User: The target is (S)-2-haloacid dehalogenase 4A from Pseudomonadota.

Target sequence: MAEPRLAPAGSVAGQRGGLARLKAGHIIATLSNGNTSLLLNMAKYAGLPWDAILGAEAAQAYKPMPQAYLRTAELLDLPPERICLVAAHNGDLAAARRCGFKTAFITRPREFGPNQQTDLLAEQDWDWVARDLVELAGILGC

Starting binder: GRAILVEPLYREFFEEAAKDIEDEEKREKVVDILAYKGNKQEETGDEDYAVELAVEKLRSAPDEVQRAFIKIARKQFRNRTFRRIIRLFRRR

Predicted structure:
Amino acid sequence: MAEPRLAPAGSVAGQRGGLARLKAGHIIATLSNGNTSLLLNMAKYAGLPWDAILGAEAAQAYKPMPQAYLRTAELLDLPPERICLVAAHNGDLAAARRCGFKTAFITRPREFGPNQQTDLLAEQDWDWVARDLVELAGILGC
Amino acid sequence: GRAILVEPLYREFFEEAAKDIEDEEKREKVVDILAYKGNKQEETGDEDYAVELAVEKLRSAPDEVQRAFIKIARKQFRNRTFRRIIRLFRRR
């Protein structure tokens, strides 16, 4: 099986388009161990239409600690089962699922480099699997 | 679901940031280092460790990749951890 090509028409554009569609029916936010400032810079640079930048700094806990997920749910005023985590890391999804989140796996076989050997495929029966956020939006009826 | 929370997809973002590097091999190597720091911090929750590993990866890269990395990191992001990577890289 041939490896998927890099998204030729600006892979950031696919993220932006998928997020815009998801936003029509959902609150959309990051859930990241990254710096809030970096995530904001990325969002401004790429035009990503987040409703909120959430993650370890906001929750005061790093993934995969349960508090990272549960405090984020509290910040959103939502029960965990009304929240879906979208990720390319199976471990992140596993930790979120243990907290009651729904899970969506995005396939990114080169995210960690050209010789990536982990997270190539879904490792559990996640609630959804998609190639990108545009496909996920379609699966979710957006 | 009522909310969709997304783990950042760093590689696609940094591919856009490095798009003006015409040499594909050089561009890929620069993107590898930029995305590596983001993904390692995402995985571990440890900024210091992610910076240390990124400095190591940058030091083992060809000179032309090192120069391109520094140019992009300085111009595009104004980010404390990229500044820190550059400072530590130069300390040798």

All structures and outcomes here are computed predictions, with no binding measured.

The first trial changes binder tyrosine 10 to phenylalanine and glutamate 42 to aspartate. Tyr10 touches target Met42 and Glu111; Glu42 bonds to target Ser32, Asn33 and Lys63. Is predicted binding stronger or weaker?

Advisor: Much weaker, so the start remains the running best. Phe10 adds packing on target Leu38 and Leu39, but Asp42 holds no lasting contact. It is probably too short to reach that polar cluster.

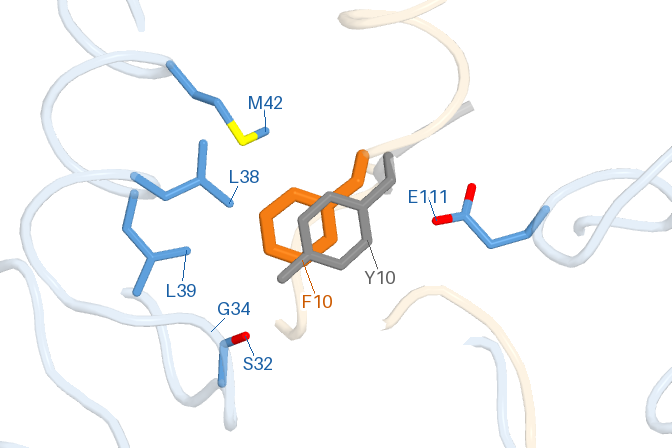
Tyrosine 10 to phenylalanine near target Leu38, Leu39 and Met42, with the old side chain gray, the new orange and target residues blue. Throughout, dashed lines are the polar contacts of just the one model drawn; the discussion ignores those that don't recur across predictions.

User: Next come glutamate 7 to methionine, asparagine 39 to phenylalanine and glutamine 41 to phenylalanine. The originals hydrogen-bond to target His89, Glu111 and Asn33, respectively. Is this a predicted improvement?

Advisor: No, a step backward, and it is dropped. All three pack against the target, but none of their side chains can hydrogen-bond as before, which may outweigh the packing.

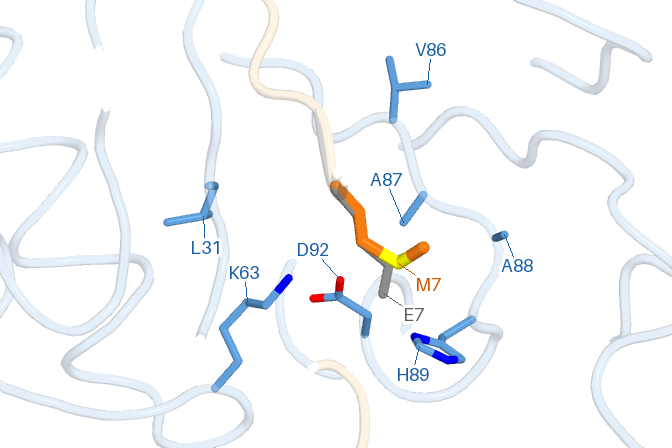
Glutamate 7 to methionine near target Ala87, Ala88 and His89.

User: Take arginine 2 to lysine, arginine 11 to lysine and glutamate 12 to lysine. The arginines touch target Arg82 and Arg110, respectively; Glu12 bonds to target Gln15 and Arg108. Should I prioritize this?

Advisor: No, predicted binding falls. Lys2 keeps its contacts and Lys11 keeps some, but Lys12 loses both bonds. Reversing the charge beside target Arg108 is a likely cause.

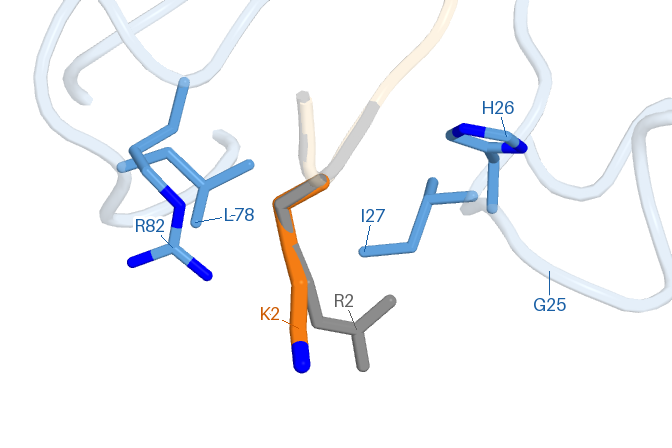
Arginine 2 to lysine near target Leu78 and Arg82.

User: What would you anticipate from tyrosine 10 to phenylalanine with arginine 11 to leucine? Tyr10 rests on target Met42, and Arg11 hydrogen-bonds to target Arg110's backbone.

Advisor: Essentially no predicted change, so neither is kept. Phe10 packs on target Leu39 and Met42, and Leu11 on target Arg110 and Glu111. Phe10 seems tolerated, pointing to Asp42 in the first trial.

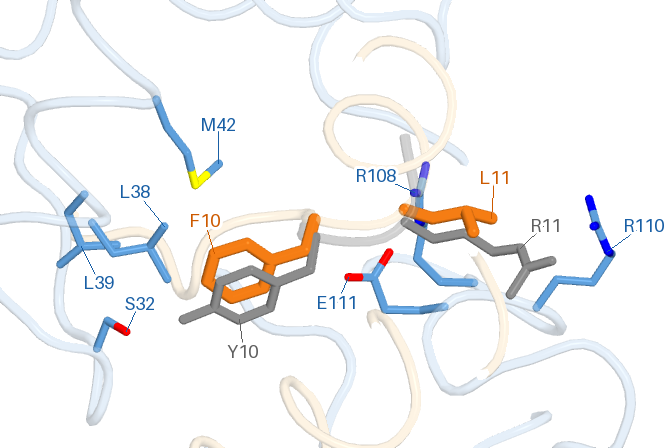
Tyrosine 10 to phenylalanine and arginine 11 to leucine near target Met42, Arg110 and Glu111.

User: Consider arginine 2 to phenylalanine, valine 6 to phenylalanine and glutamine 76 to glutamate. Arg2 makes backbone bonds with target Ile27 and Arg82, Val6 touches target Trp50 and Val86, and Gln76 grazes target Tyr45. Predicted gain, loss or no change?

Advisor: No change, so the start stays. Phe6 reaches further, to target Leu19, Leu22, Ile28 and Leu133, while Phe2 loses those backbone bonds. The effects may cancel.

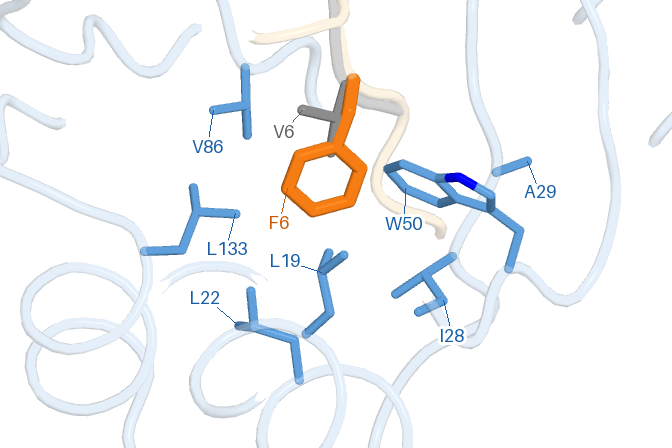
Valine 6 to phenylalanine near target Leu19, Leu22 and Trp50.

User: Now glutamate 7 to tyrosine, phenylalanine 13 to tryptophan and alanine 17 to proline. Glu7 bonds to target Ala88 and His89, Phe13 packs on target Met42, Tyr45 and Ala46, and Ala17 brushes target Tyr45. Stronger or weaker in the prediction?

Advisor: Much weaker, and discarded. Tyr7 loses the Ala88 bond, and Trp13 shifts toward target Leu48 and Trp50. Pro17 packs on target Tyr45 but may strain its own helix. Their effects can't be separated.

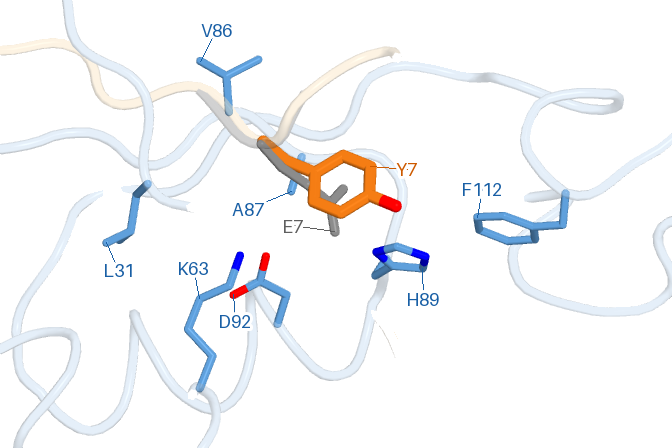
Glutamate 7 to tyrosine near target Ala87 and His89.

User: Are alanine 3 to methionine, glutamate 7 to aspartate and glutamate 28 to lysine a predicted improvement? Ala3 pairs with the target's backbone, Glu7 bonds to target His89, and Glu28 forms a salt bridge with target Arg110.

Advisor: No, a step backward, so they are dropped. Met3 adds packing, Asp7 trades His89 for target Lys63, and Lys28 loses contact. The broken salt bridge plausibly contributes.

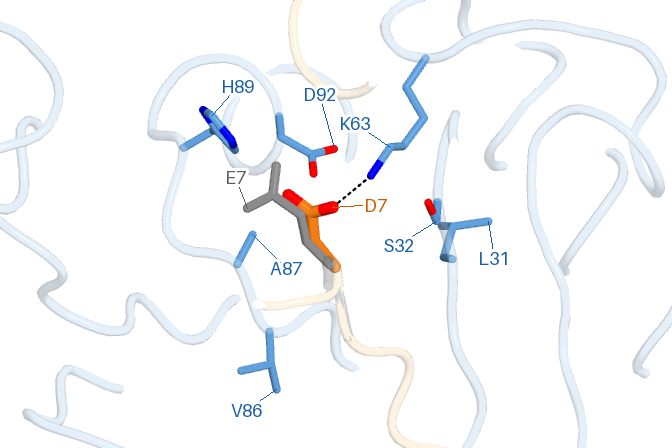
Glutamate 7 to aspartate near target Lys63 and His89.

User: Should I prioritize alanine 35 to lysine, glutamine 41 to serine and glutamate 47 to histidine? Ala35 skims target Glu111, while Gln41 and Glu47 hydrogen-bond to target Asn33 and Asn35, respectively.

Advisor: No, predicted binding falls sharply. Lys35 gains a salt bridge with target Glu111, but Ser41 loses contact and His47 rests on target Tyr62 instead. Losing both asparagine bonds may be the cost.

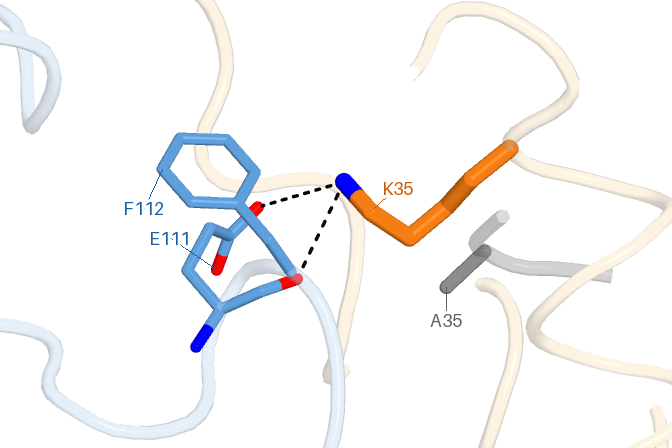
Alanine 35 to lysine near target Glu111 and Phe112.

User: What would you anticipate from alanine 3 to glutamine and arginine 80 to leucine? Ala3 makes backbone bonds with target Arg82 and Cys84; Arg80 forms a salt bridge with target Glu57.

Advisor: A predicted decline, so neither is kept. Leu80 loses contact. Gln3 packs on target Ile27, Leu76 and Leu78, while binder Arg2 loses its hold on target Leu78 and Arg82. Bulk at position 3 may displace its neighbor.

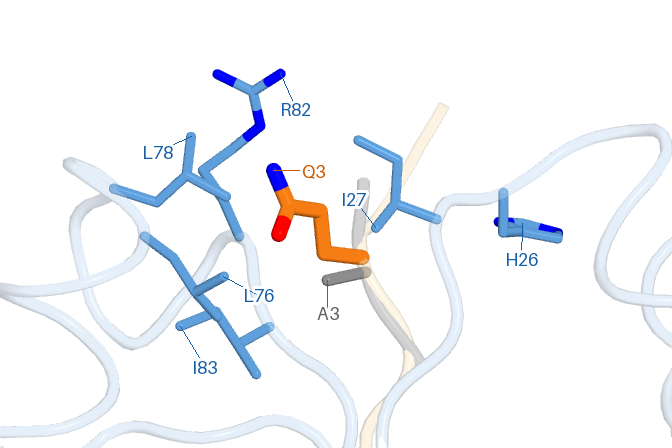
Alanine 3 to glutamine near target Ile27, Leu76 and Leu78.

User: Try glutamate 16 to phenylalanine, lysine 37 to arginine and arginine 80 to alanine. Glu16 touches target Val12, Lys37 grazes target Asn35 and Leu38, and Arg80 pairs with target Glu57. Predicted gain, loss or no change?

Advisor: No change, so the start stays. Phe16 adds target Tyr45, Arg37 remains peripheral and Ala80 loses contact. That salt bridge appears dispensable, unless the new packing compensates.

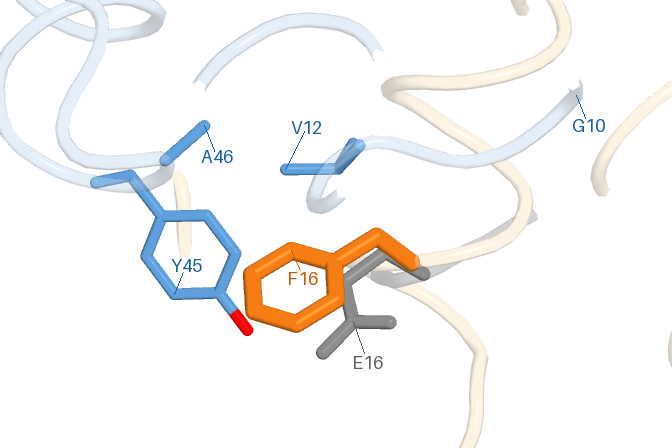
Glutamate 16 to phenylalanine near target Val12 and Tyr45.

User: Next are leucine 9 to phenylalanine and glutamate 12 to aspartate. Leu9 packs on target Gln15 and Arg108, and Glu12 bonds to both. Is predicted binding stronger or weaker?

Advisor: Stronger, making this the running best. Phe9 additionally reaches target Ile106 and Leu133, while Asp12 preserves both bonds. Fuller hydrophobic packing is a likely reason, though neither edit appears alone.

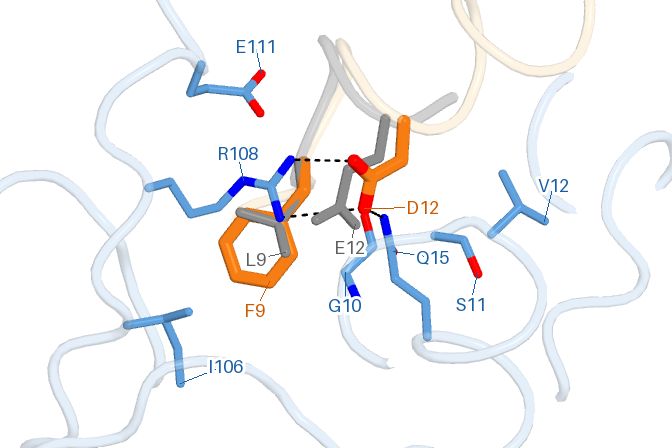
Leucine 9 to phenylalanine and glutamate 12 to aspartate near target Gln15, Ile106 and Arg108.

User: Are valine 6 to phenylalanine, lysine 19 to arginine and arginine 78 to glycine a predicted improvement on that? Val6 touches target Trp50 and Val86, Lys19 has no lasting contact, and Arg78 brushes target Asn41.

Advisor: Yes, and all three join the running best. Phe6 again fills the target's hydrophobic pocket, Arg19 hydrogen-bonds to target Tyr45, and Gly78 grazes target Ser37. The packing may pay off now that binder Arg2 is retained, but credit can't be assigned to one edit.

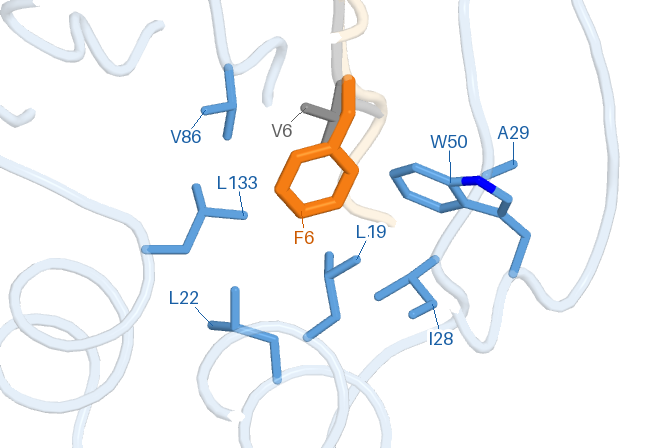
Valine 6 to phenylalanine near target Leu19, Ile28, Trp50 and Leu133.

User: Should I prioritize glutamate 7 to tyrosine with glutamine 41 to arginine? Glu7 hydrogen-bonds to target Ala88 and His89, and Gln41 to target Asn33 and Asn35.

Advisor: No, predicted binding falls. Tyr7 packs on target Phe112 but loses both bonds; Arg41 trades Asn35 for target Glu57. The original polar pairings probably fit better.

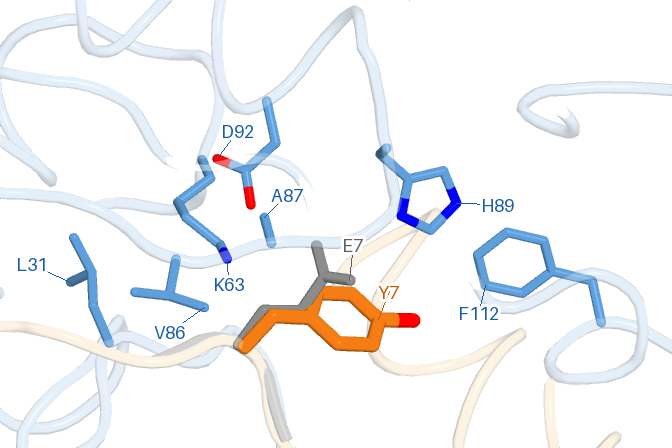
Glutamate 7 to tyrosine near target His89 and Phe112.

User: What would you anticipate from glycine 1 to methionine and asparagine 79 to alanine? Gly1 skims target His26 and Arg82; Asn79 now has no lasting contact.

Advisor: Essentially no predicted change, so neither is kept. Ala79 stays clear, and Met1 packs on target Cys84, Trp128 and Leu140, perhaps too loosely at the chain's end to matter.

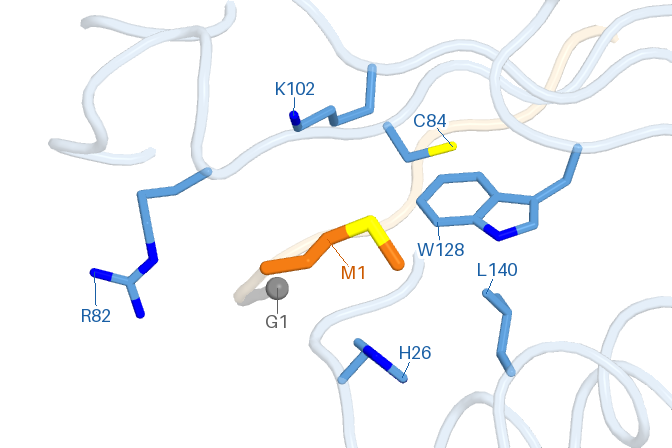
Glycine 1 to methionine near target Cys84, Trp128 and Leu140.

User: Consider proline 8 to lysine and glycine 45 to tryptophan. Pro8 sits on target Ser32 and Leu39; Gly45 grazes target Asn33 and Tyr62. Predicted gain, loss or no change?

Advisor: A large loss, so both are dropped. Lys8 lies against target Leu39 and Met42, and Trp45 against target Tyr62. A charge among hydrophobic residues may be costly, as may replacing loop-shaping proline and glycine.

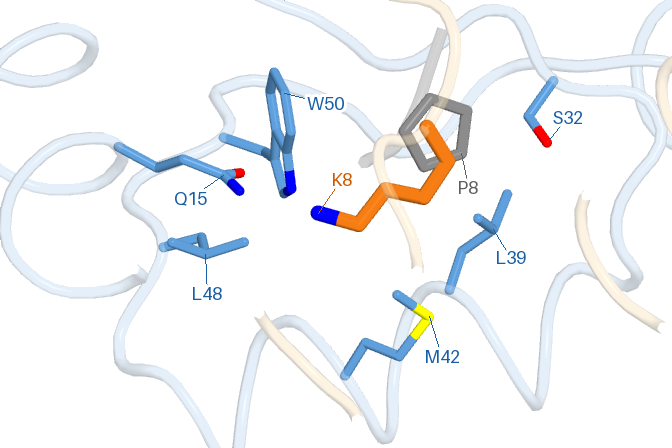
Proline 8 to lysine near target Ser32, Leu39 and Met42.

User: Now leucine 5 to alanine, glutamine 76 to methionine and asparagine 79 to alanine. Leu5 packs on target Ala29, Leu31, Leu76 and Ile83, Gln76 now bonds to target Asn41, and Asn79 stays clear. Is predicted binding stronger or weaker?

Advisor: Neither, so the running best stands. Ala5 packs only on target Leu31, but it and Met76 keep their backbone bonds, which may matter more than their side chains.

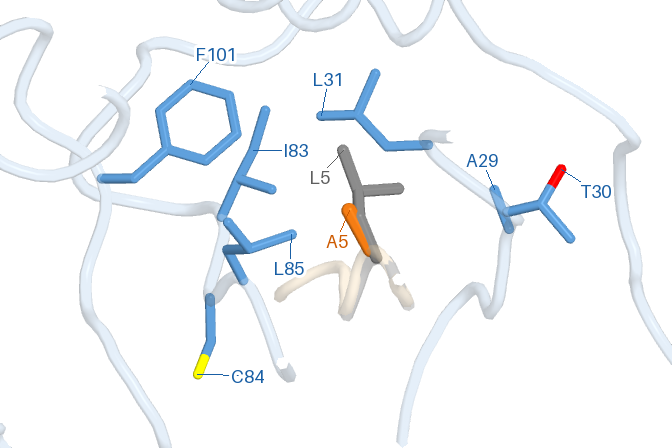
Leucine 5 to alanine near target Ala29, Leu31 and Ile83.

User: Are glutamate 7 to aspartate, glutamine 76 to methionine and asparagine 79 to alanine a predicted improvement? Glu7 bonds to target Ala88 and His89, Gln76 bonds to target Asn41, and Asn79 stays clear.

Advisor: No, they are on par and are not kept. Met76 retains its backbone bond. Asp7 loses both of those bonds but pairs with target Lys63, which may compensate.

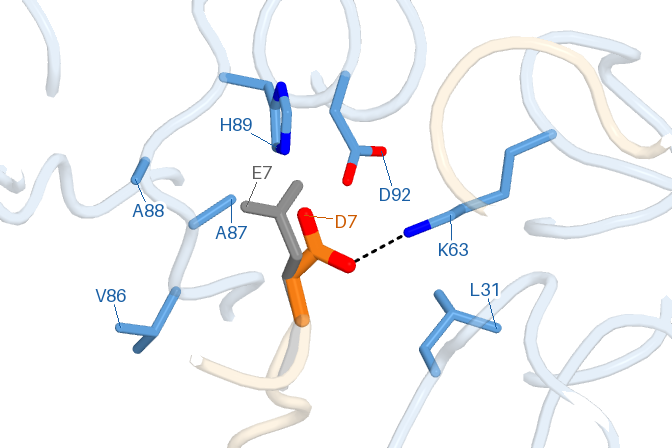
Glutamate 7 to aspartate near target Lys63, Ala88 and His89.

User: Which design is best overall, and what does this target want?

Advisor: The best predicted binder carries valine 6 to phenylalanine, leucine 9 to phenylalanine, glutamate 12 to aspartate, lysine 19 to arginine and arginine 78 to glycine: GRAILFEPFYRDFFEEAARDIEDEEKREKVVDILAYKGNKQEETGDEDYAVELAVEKLRSAPDEVQRAFIKIARKQFGNRTFRRIIRLFRRR

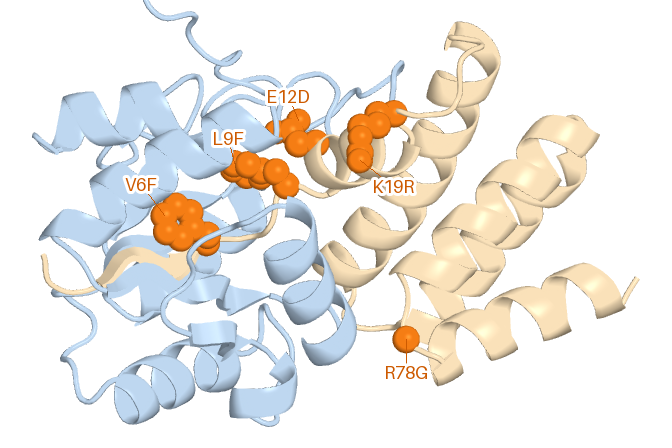
The final complex, with the target pale blue, the binder pale orange and the changed side chains as orange spheres.

The predictions favor a binder whose residues 2 to 7 pair with the target's backbone, with small Ala3, and with Phe6 and Phe9 filling hydrophobic space around target Leu133. They favor acids at binder positions 7, 12 and 28, facing target His89 or Lys63, Arg108 and Arg110, respectively. They also favor full-length Glu42 for target Ser32 and Lys63, hydrogen-bonding side chains at binder positions 39, 41 and 47, and Arg19 near target Tyr45.

Binder positions 1, 5, 10, 11, 76 and 79 look more tolerant. Since the edits come in groups, the cautions are inferences: avoid reversing those acidic charges, trading polar bonds for bulk, putting proline in the first helix, or replacing binder Pro8 and Gly45.